Q: What surface does this nanobody cover on its target, a TerD domain-containing protein from Pseudomonadota?

Target: MPLTFKKLNEQVVSVHLDSDELVGQLKLIGGVWKFKAIGYAADGHMVPGGGLLTNHHNMTFTAQDAAVINAGLMPV

Starting nanobody: QVQLVESGGGLVQAGGSLRLSCAASGNIYNILVAGWYRQTPGSQRELVATISGISANYAGNTNYVDSVKGRFTISGDNAKNTVYLQMSSLKPEDTAVYYCNLAVVLRRKRTLEEYWGQGTQVTVSS

Co-folded model of the target and the binder:
Amino acid sequence: MPLTFKKLNEQVVSVHLDSDELVGQLKLIGGVWKFKAIGYAADGHMVPGGGLLTNHHNMTFTAQDAAVINAGLMPV
Amino acid sequence: QVQLVESGGGLVQAGGSLRLSCAASGNIYNILVAGWYRQTPGSQRELVATISGISANYAGNTNYVDSVKGRFTISGDNAKNTVYLQMSSLKPEDTAVYYCNLAVVLRRKRTLEEYWGQGTQVTVSS
Repeated sequence: MPLTFKKLNEQVVSVHLDSDELVGQLKLIGGVWKFKAIGYAADGHMVPGGGLLTNHHNMTFTAQDAAVINAGLMPV
Repeated sequence: QVQLVESGGGLVQAGGSLRLSCAASGNIYNILVAGWYRQTPGSQRELVATISGISANYAGNTNYVDSVKGRFTISGDNAKNTVYLQMSSLKPEDTAVYYCNLAVVLRRKRTLEEYWGQGTQVTVSS
């Protein structure tokens, strides 16, 4: 169930499940990439910090390497 | 269908100010990321400013190209689905076509869609 990434600009990368559902974003803050989880309530509204990857909200990475980020967000 | 309407461009003397607006219509839930870009003839489109987290539940995070820092301010109003670029202390080198770019989450979808405005001309006379 791999995560895929879409670069939106030099400071923001969207994070998708199966190349479709938006599950988070990476933001470049203070020289590091910080993961912001995105979830959804039953009525469909967006829930910051929620969703599939809620336990990794605010996790940081020094580079936007897809393999490194996938390992960090979806470990073993 | 989402449509972007840009406004606020025009002719202004050096040192002057303009405020660009980019209003999104249609069934969008949230603007996740917005940016302003500019382009002169014969050049690639250049990033000017970006803002993320303009929803009520996120603190805004802004970035600017060095040449506009301290002179331009990007902001958003998620209730109006609108993004602004306040341009001050304008210089002739700011002359360009300015485009807004919005990455939005459509209402009742969990997918991200990107949209570009048609462009608005900004001309700064010396």

A: It covers mostly strands, where the target's hydrophobic L8, V12, L22, Y40 and M46 lie among polar residues such as N9, Q25 and K27 and the acidic D20 and E21. Numbering is sequential along each chain, without an antibody scheme, and residues are the binder's unless assigned to the target. All structures and binding changes here are computed, not measured. Each mutant is compared with its parent, the best design so far.

Q: N57, in CDR2, has no steady target contact. Is N57D a predicted gain, loss or neutral change?

A: Neutral. D57 also makes no steady contact, so its charge probably has little to act on. The starting design remains the parent.

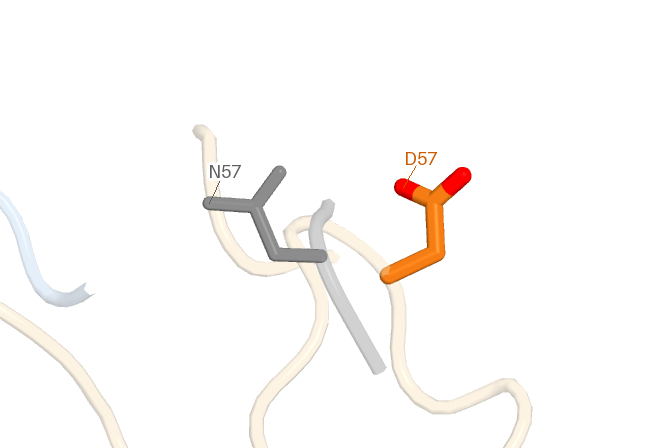
N57D, with the old side chain gray and the new one orange; target residues, blue in these close-ups, are too distant to appear. Here and below, any dashes link polar atoms that lie close in one sampled model; only those that persist from model to model count as bonds in the text.

Q: In CDR1, Y29 rests on target H45 and M46, and L32 on target L22 and Q25. Y58 in CDR2 has no steady partner. Does Y29F+L32Q+Y58L weaken or strengthen the predicted grip?

A: It weakens it. No reliable pose emerges, so contacts cannot explain the loss or single out a replacement.

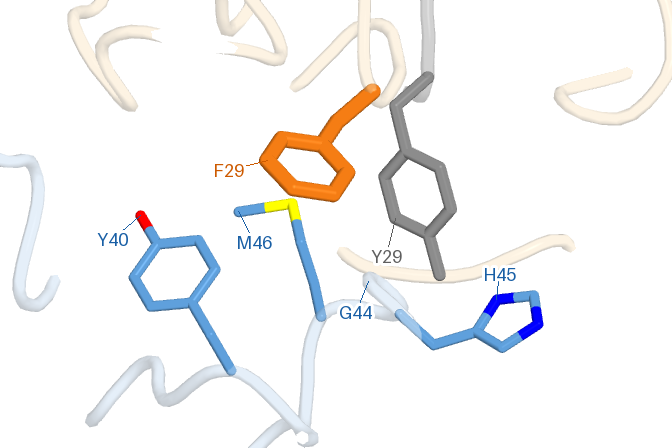
Y29F beside target Y40, G44, H45 and M46.

Q: T111, in CDR3, lies against target D20. Is T111I predicted to bind less well than the parent?

A: No, just as well. I111 keeps that contact, suggesting the threonine hydroxyl is dispensable. The parent stays.

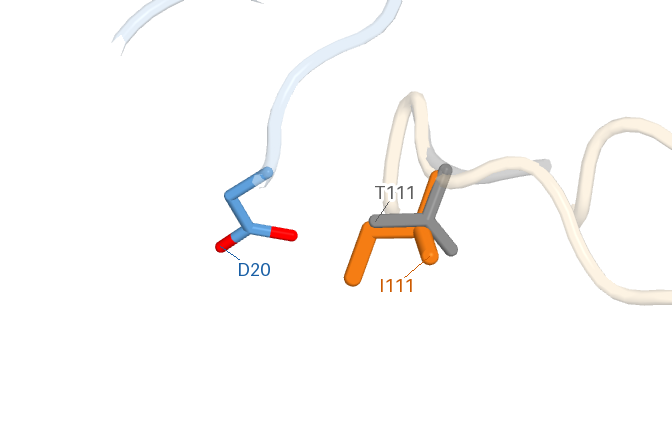
T111I beside target D20.

Q: S52 in CDR2 grazes target V12 and K27. In CDR3, L106 has no steady contact and E114 brushes target L8. How would you characterise S52N+L106P+E114H?

A: Predicted binding is unchanged, and the parent stays. N52 hydrogen-bonds to target N9 and packs against V12, while P106 and H114 engage no more than their predecessors. The individual effects could be small or could cancel.

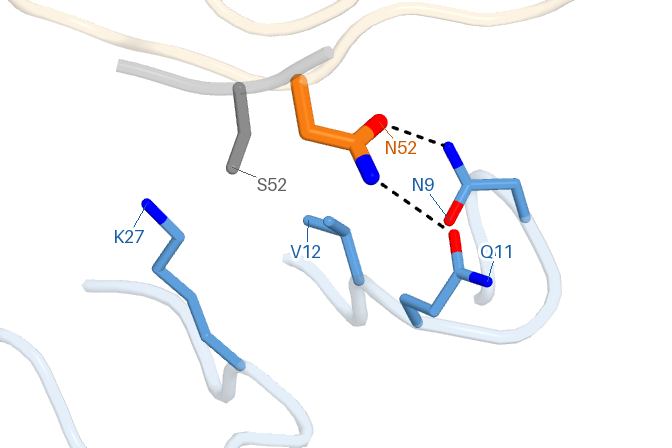
S52N beside target N9, Q11, V12 and K27.

Q: T50 in CDR2 touches target N9, and T111 touches target D20. True or false: T50S+T111L boosts predicted affinity.

A: False; it stays level, and neither is kept. The smaller S50 hardly reaches target N9, L111 still meets target D20, and A103 settles against target L8. Close packing at position 50 seems inessential.

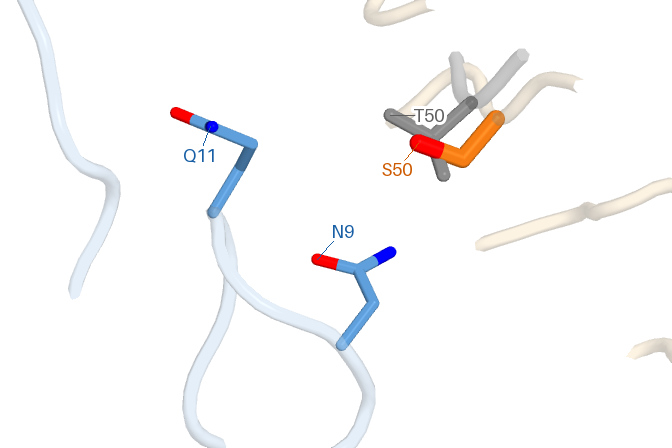
T50S beside target N9 and Q11.

Q: Y29 contacts target H45 and M46, L32 contacts target L22 and Q25, and G53 in CDR2 skims target K27. Can Y29W+L32E+G53F out-bind the parent in the prediction?

A: No, it falls far short, with no trustworthy pose. Added bulk or a charge beside target L22 might be responsible. Both mutants that make L32 polar lose, but both also alter Y29, so the cause is unresolved.

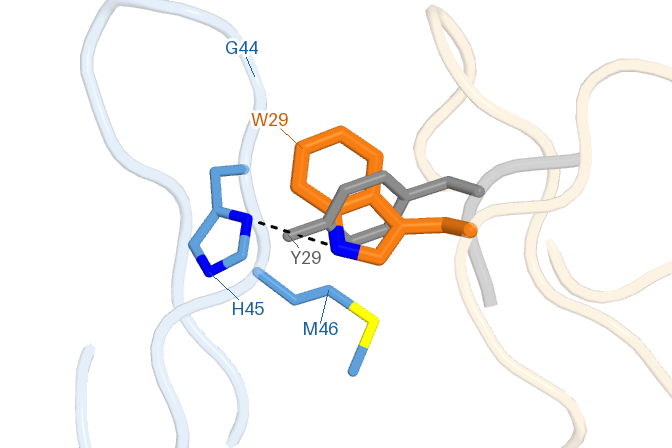
Y29W beside target G44, H45 and M46.

Q: S52 only grazes target V12 and K27. Is S52N alone a predicted gain, loss or neutral change?

A: A gain, and it becomes the parent. N52 hydrogen-bonds to target N9 and packs against V12, although T50 loses target N9. The longer amide probably reaches partners that serine cannot. In hindsight, L106P+E114H seems to offset this benefit in the earlier mutant.

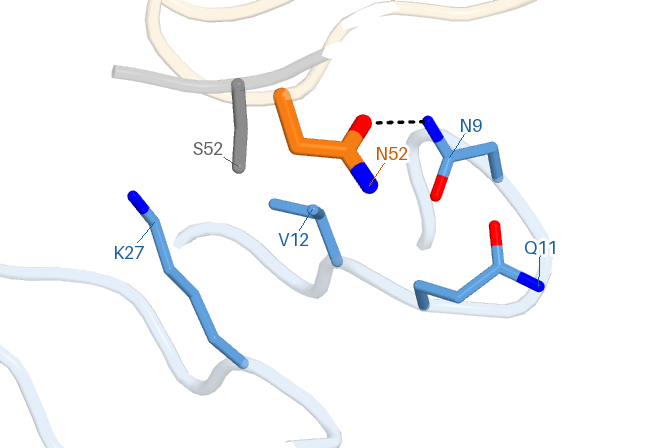
S52N beside target N9, Q11, V12 and K27.

Q: V33 in CDR1 sits on target L8 and V12, while A103 in CDR3 scarcely touches target L8. Does V33L+A103F weaken or strengthen the predicted grip?

A: It strengthens it, and both are carried forward. L33 keeps both contacts and F103 packs against target L8, even as L32 leaves target Q25 and E114 loses a salt bridge to target K6. Larger hydrophobic side chains likely cover this patch better, though the credit belongs to the pair. In this new parent, N52 hydrogen-bonds to target Q25 and K27.

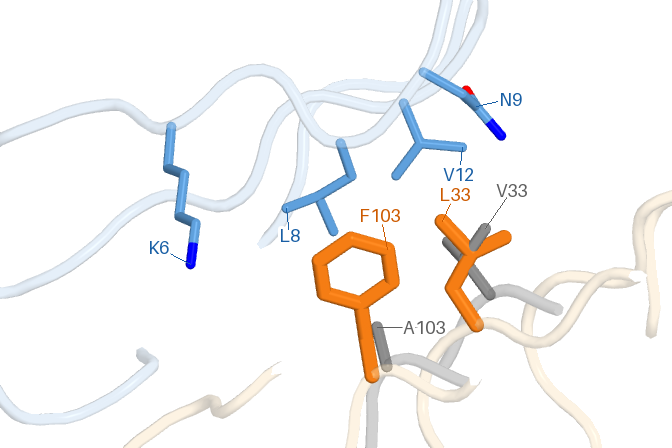
V33L+A103F beside target K6, L8, N9 and V12.

Q: L33 covers target L8 and V12. Is L33N predicted to bind less well than the parent?

A: Yes, less well. N33 retains target L8 and hydrogen-bonds to Q25 but loses V12, while L112 shifts from target H16 to L22. A polar bond apparently cannot repay the lost hydrophobic packing.

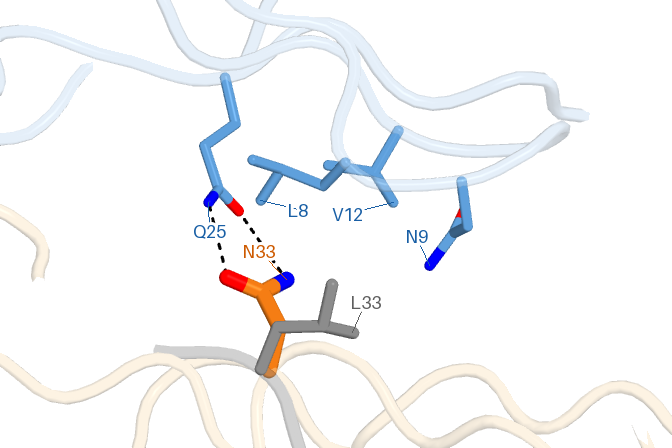
L33N beside target L8, N9, V12 and Q25.

Q: Y29 now rests on target Y40, G44 and H45. N52 touches target V12 and bonds to Q25 and K27. How would you characterise Y29F+N52Y?

A: Predicted binding is impaired. F29 keeps its neighbours and adds target M46. Y52 lies against target Q11, V12 and K27 and bonds to the L28 backbone, but both asparagine hydrogen bonds disappear. That may be the cost, though neither replacement is isolated.

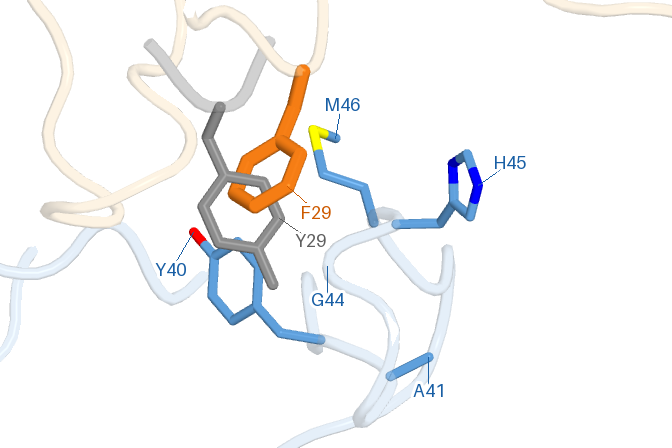
Y29F beside target Y40, A41, G44, H45 and M46.

Q: N52 has its target V12 contact and its bonds to Q25 and K27. True or false: N52L boosts predicted affinity.

A: False; it goes down. L52 packs against target V12 and K27 but forms no hydrogen bonds. Leucine is close to asparagine in size, which points to the amide as the useful feature.

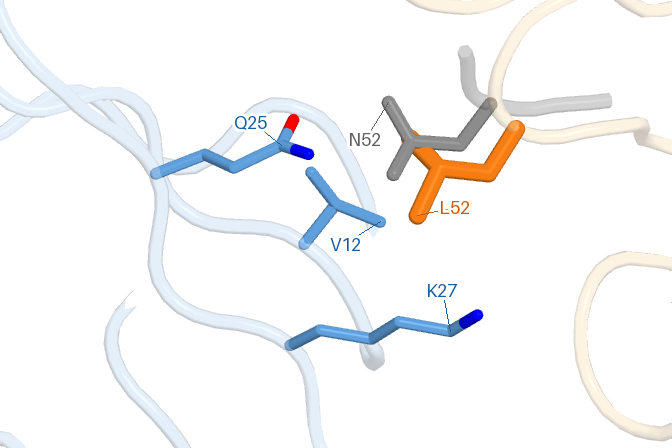
N52L beside target V12, Q25 and K27.

Q: T111 lies against target D20. Can T111D out-bind the parent in the prediction?

A: No, it ties, and the parent stays. D111 still touches target D20, and V105 gains target Y40. Even like charges carry no evident penalty, perhaps because this position remains exposed to water.

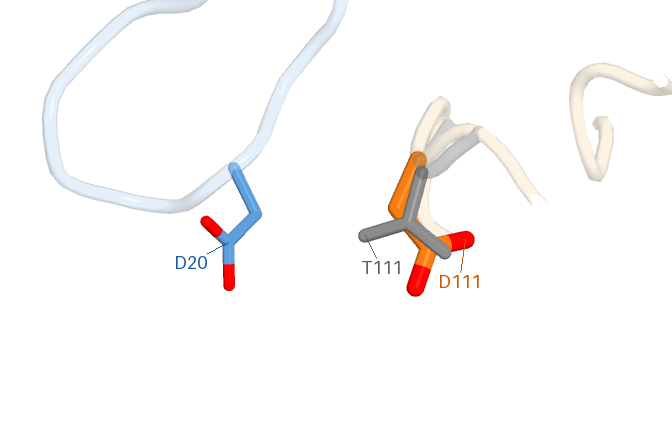
T111D beside target D20.

Q: I31 in CDR1 brushes target M46, F103 packs against target L8, and R107 in CDR3 grazes target G44. Is I31E+F103L+R107K a predicted gain, loss or neutral change?

A: A loss. E31 remains marginal, L103 still meets target L8, and K107 packs against target G44. V105 gains target Y40, while Y29 loses target G44 and H45. The smaller residue at 103 or the altered CDR1 packing could matter, but they cannot be separated.

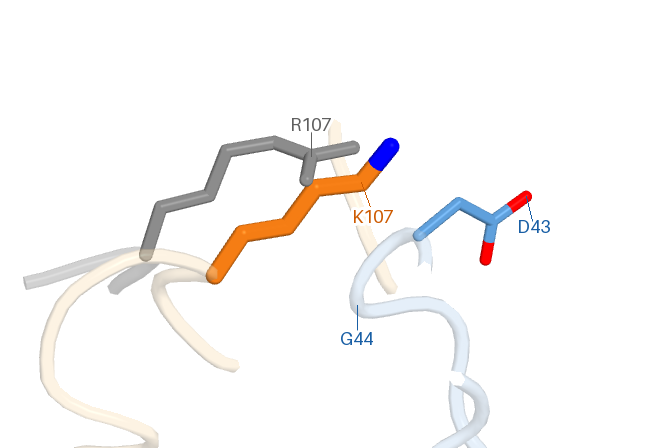
R107K beside target D43 and G44.

Q: Y29 rests on target Y40, G44 and H45, and Y58 has no steady partner. Does Y29R+Y58K weaken or strengthen the predicted grip?

A: Neither; it is essentially unchanged, so the parent stays. R29 lies along target Y40, G44 and M46 and hydrogen-bonds to the G44 backbone. K58 has no steady contact, while I54 gains target M46 and P48. Arginine's long chain seems able to stand in for the ring.

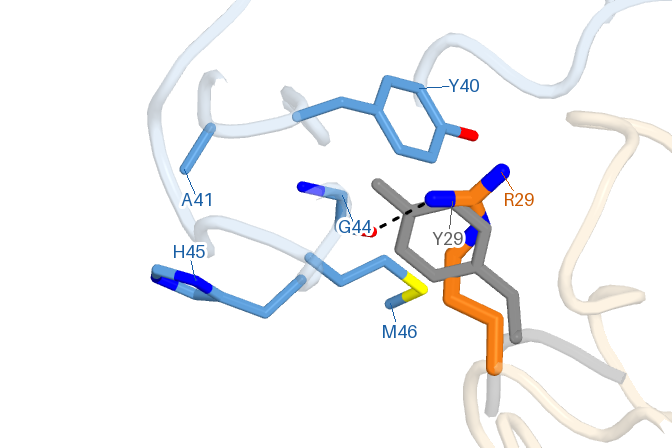
Y29R beside target Y40, A41, G44, H45 and M46.

Q: N52 meets target V12 and bonds to Q25 and K27. Is N52P predicted to bind less well than the parent?

A: Yes, far less well. P52 makes only a backbone hydrogen bond to target K27. Y58 and L33 gain contacts, while L112 loses target H16. Proline removes the amide side chain and may also distort CDR2.

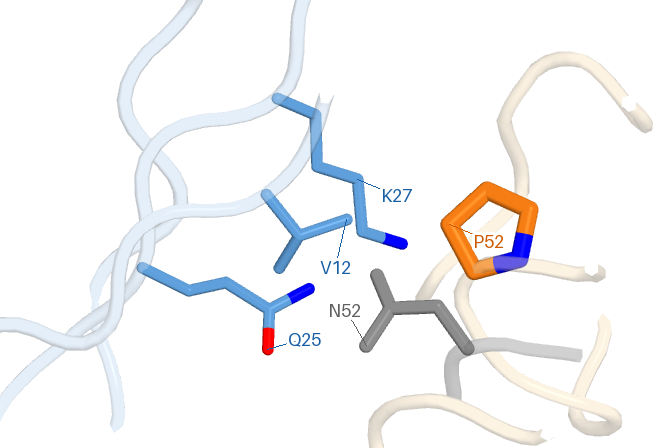
N52P beside target V12, Q25 and K27.

Q: Starting from those same N52 contacts with target V12, Q25 and K27, how would you characterise N52R?

A: Predicted binding is severely impaired. R52 packs against target V12 and K27 and bonds to the Q11 and L28 backbones, giving up the original bonds. CDR1 contacts shift, and L112 loses target H16. Arginine is probably too long here, and its charge may sit poorly beside target K27.

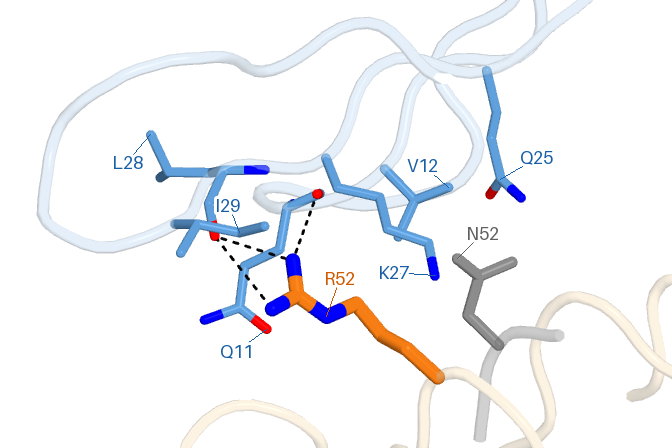
N52R beside target Q11, V12, Q25, K27, L28 and I29.

Q: Y29 rests on target Y40, G44 and H45, S55 in CDR2 has no steady contact, and T111 touches target D20. True or false: Y29R+S55G+T111I boosts predicted affinity.

A: True, it goes up, and all three are kept. R29 packs against target Y40 and M46 and bonds to the G44 backbone. I111 stays on target D20, and G55 has no steady contact, but its neighbour I54 gains target I38 and M46. Glycine may help the loop settle, although no mutant tests it alone and I54 also gains contacts in the neutral Y29R+Y58K.

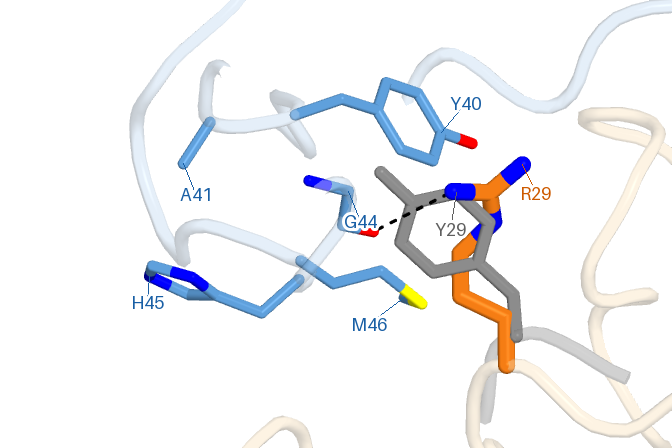
Y29R beside target Y40, A41, G44, H45 and M46.

Q: Which design is best overall?

A: That one, carrying Y29R+V33L+S52N+S55G+A103F+T111I. It is predicted to bind far better than the start, with moderate confidence in the modelled interface.

Final nanobody: QVQLVESGGGLVQAGGSLRLSCAASGNIRNILLAGWYRQTPGSQRELVATINGIGANYAGNTNYVDSVKGRFTISGDNAKNTVYLQMSSLKPEDTAVYYCNLFVVLRRKRILEEYWGQGTQVTVSS

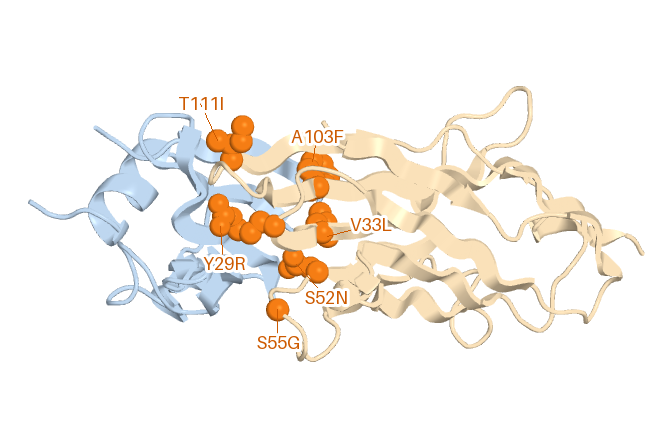
The final complex, with the target pale blue, the binder pale orange and side chains that differ from the start as orange spheres.

Q: What does this target want from a binder?

A: The predictions favor hydrophobic cover for target L8 and V12, supplied by L33, with F103 and L112 also on target L8. At position 52 they favor asparagine, a compact polar side chain that bonds to target Q25 and K27.

Around target M46, the best design uses R29, N30, I54 and V105, and position 29 appears to accept either tyrosine or arginine. R110 forms a salt bridge with target E21 and a backbone bond with L22 in both the starting and final designs, though no mutant tests it. Position 111 tolerates polar, hydrophobic and acidic side chains.

The predictions argue against asparagine at 33 and against leucine, proline or arginine at 52. Tyrosine at 52, leucine at 103 and polar residues at 32 also warrant caution, although they lose only in combinations.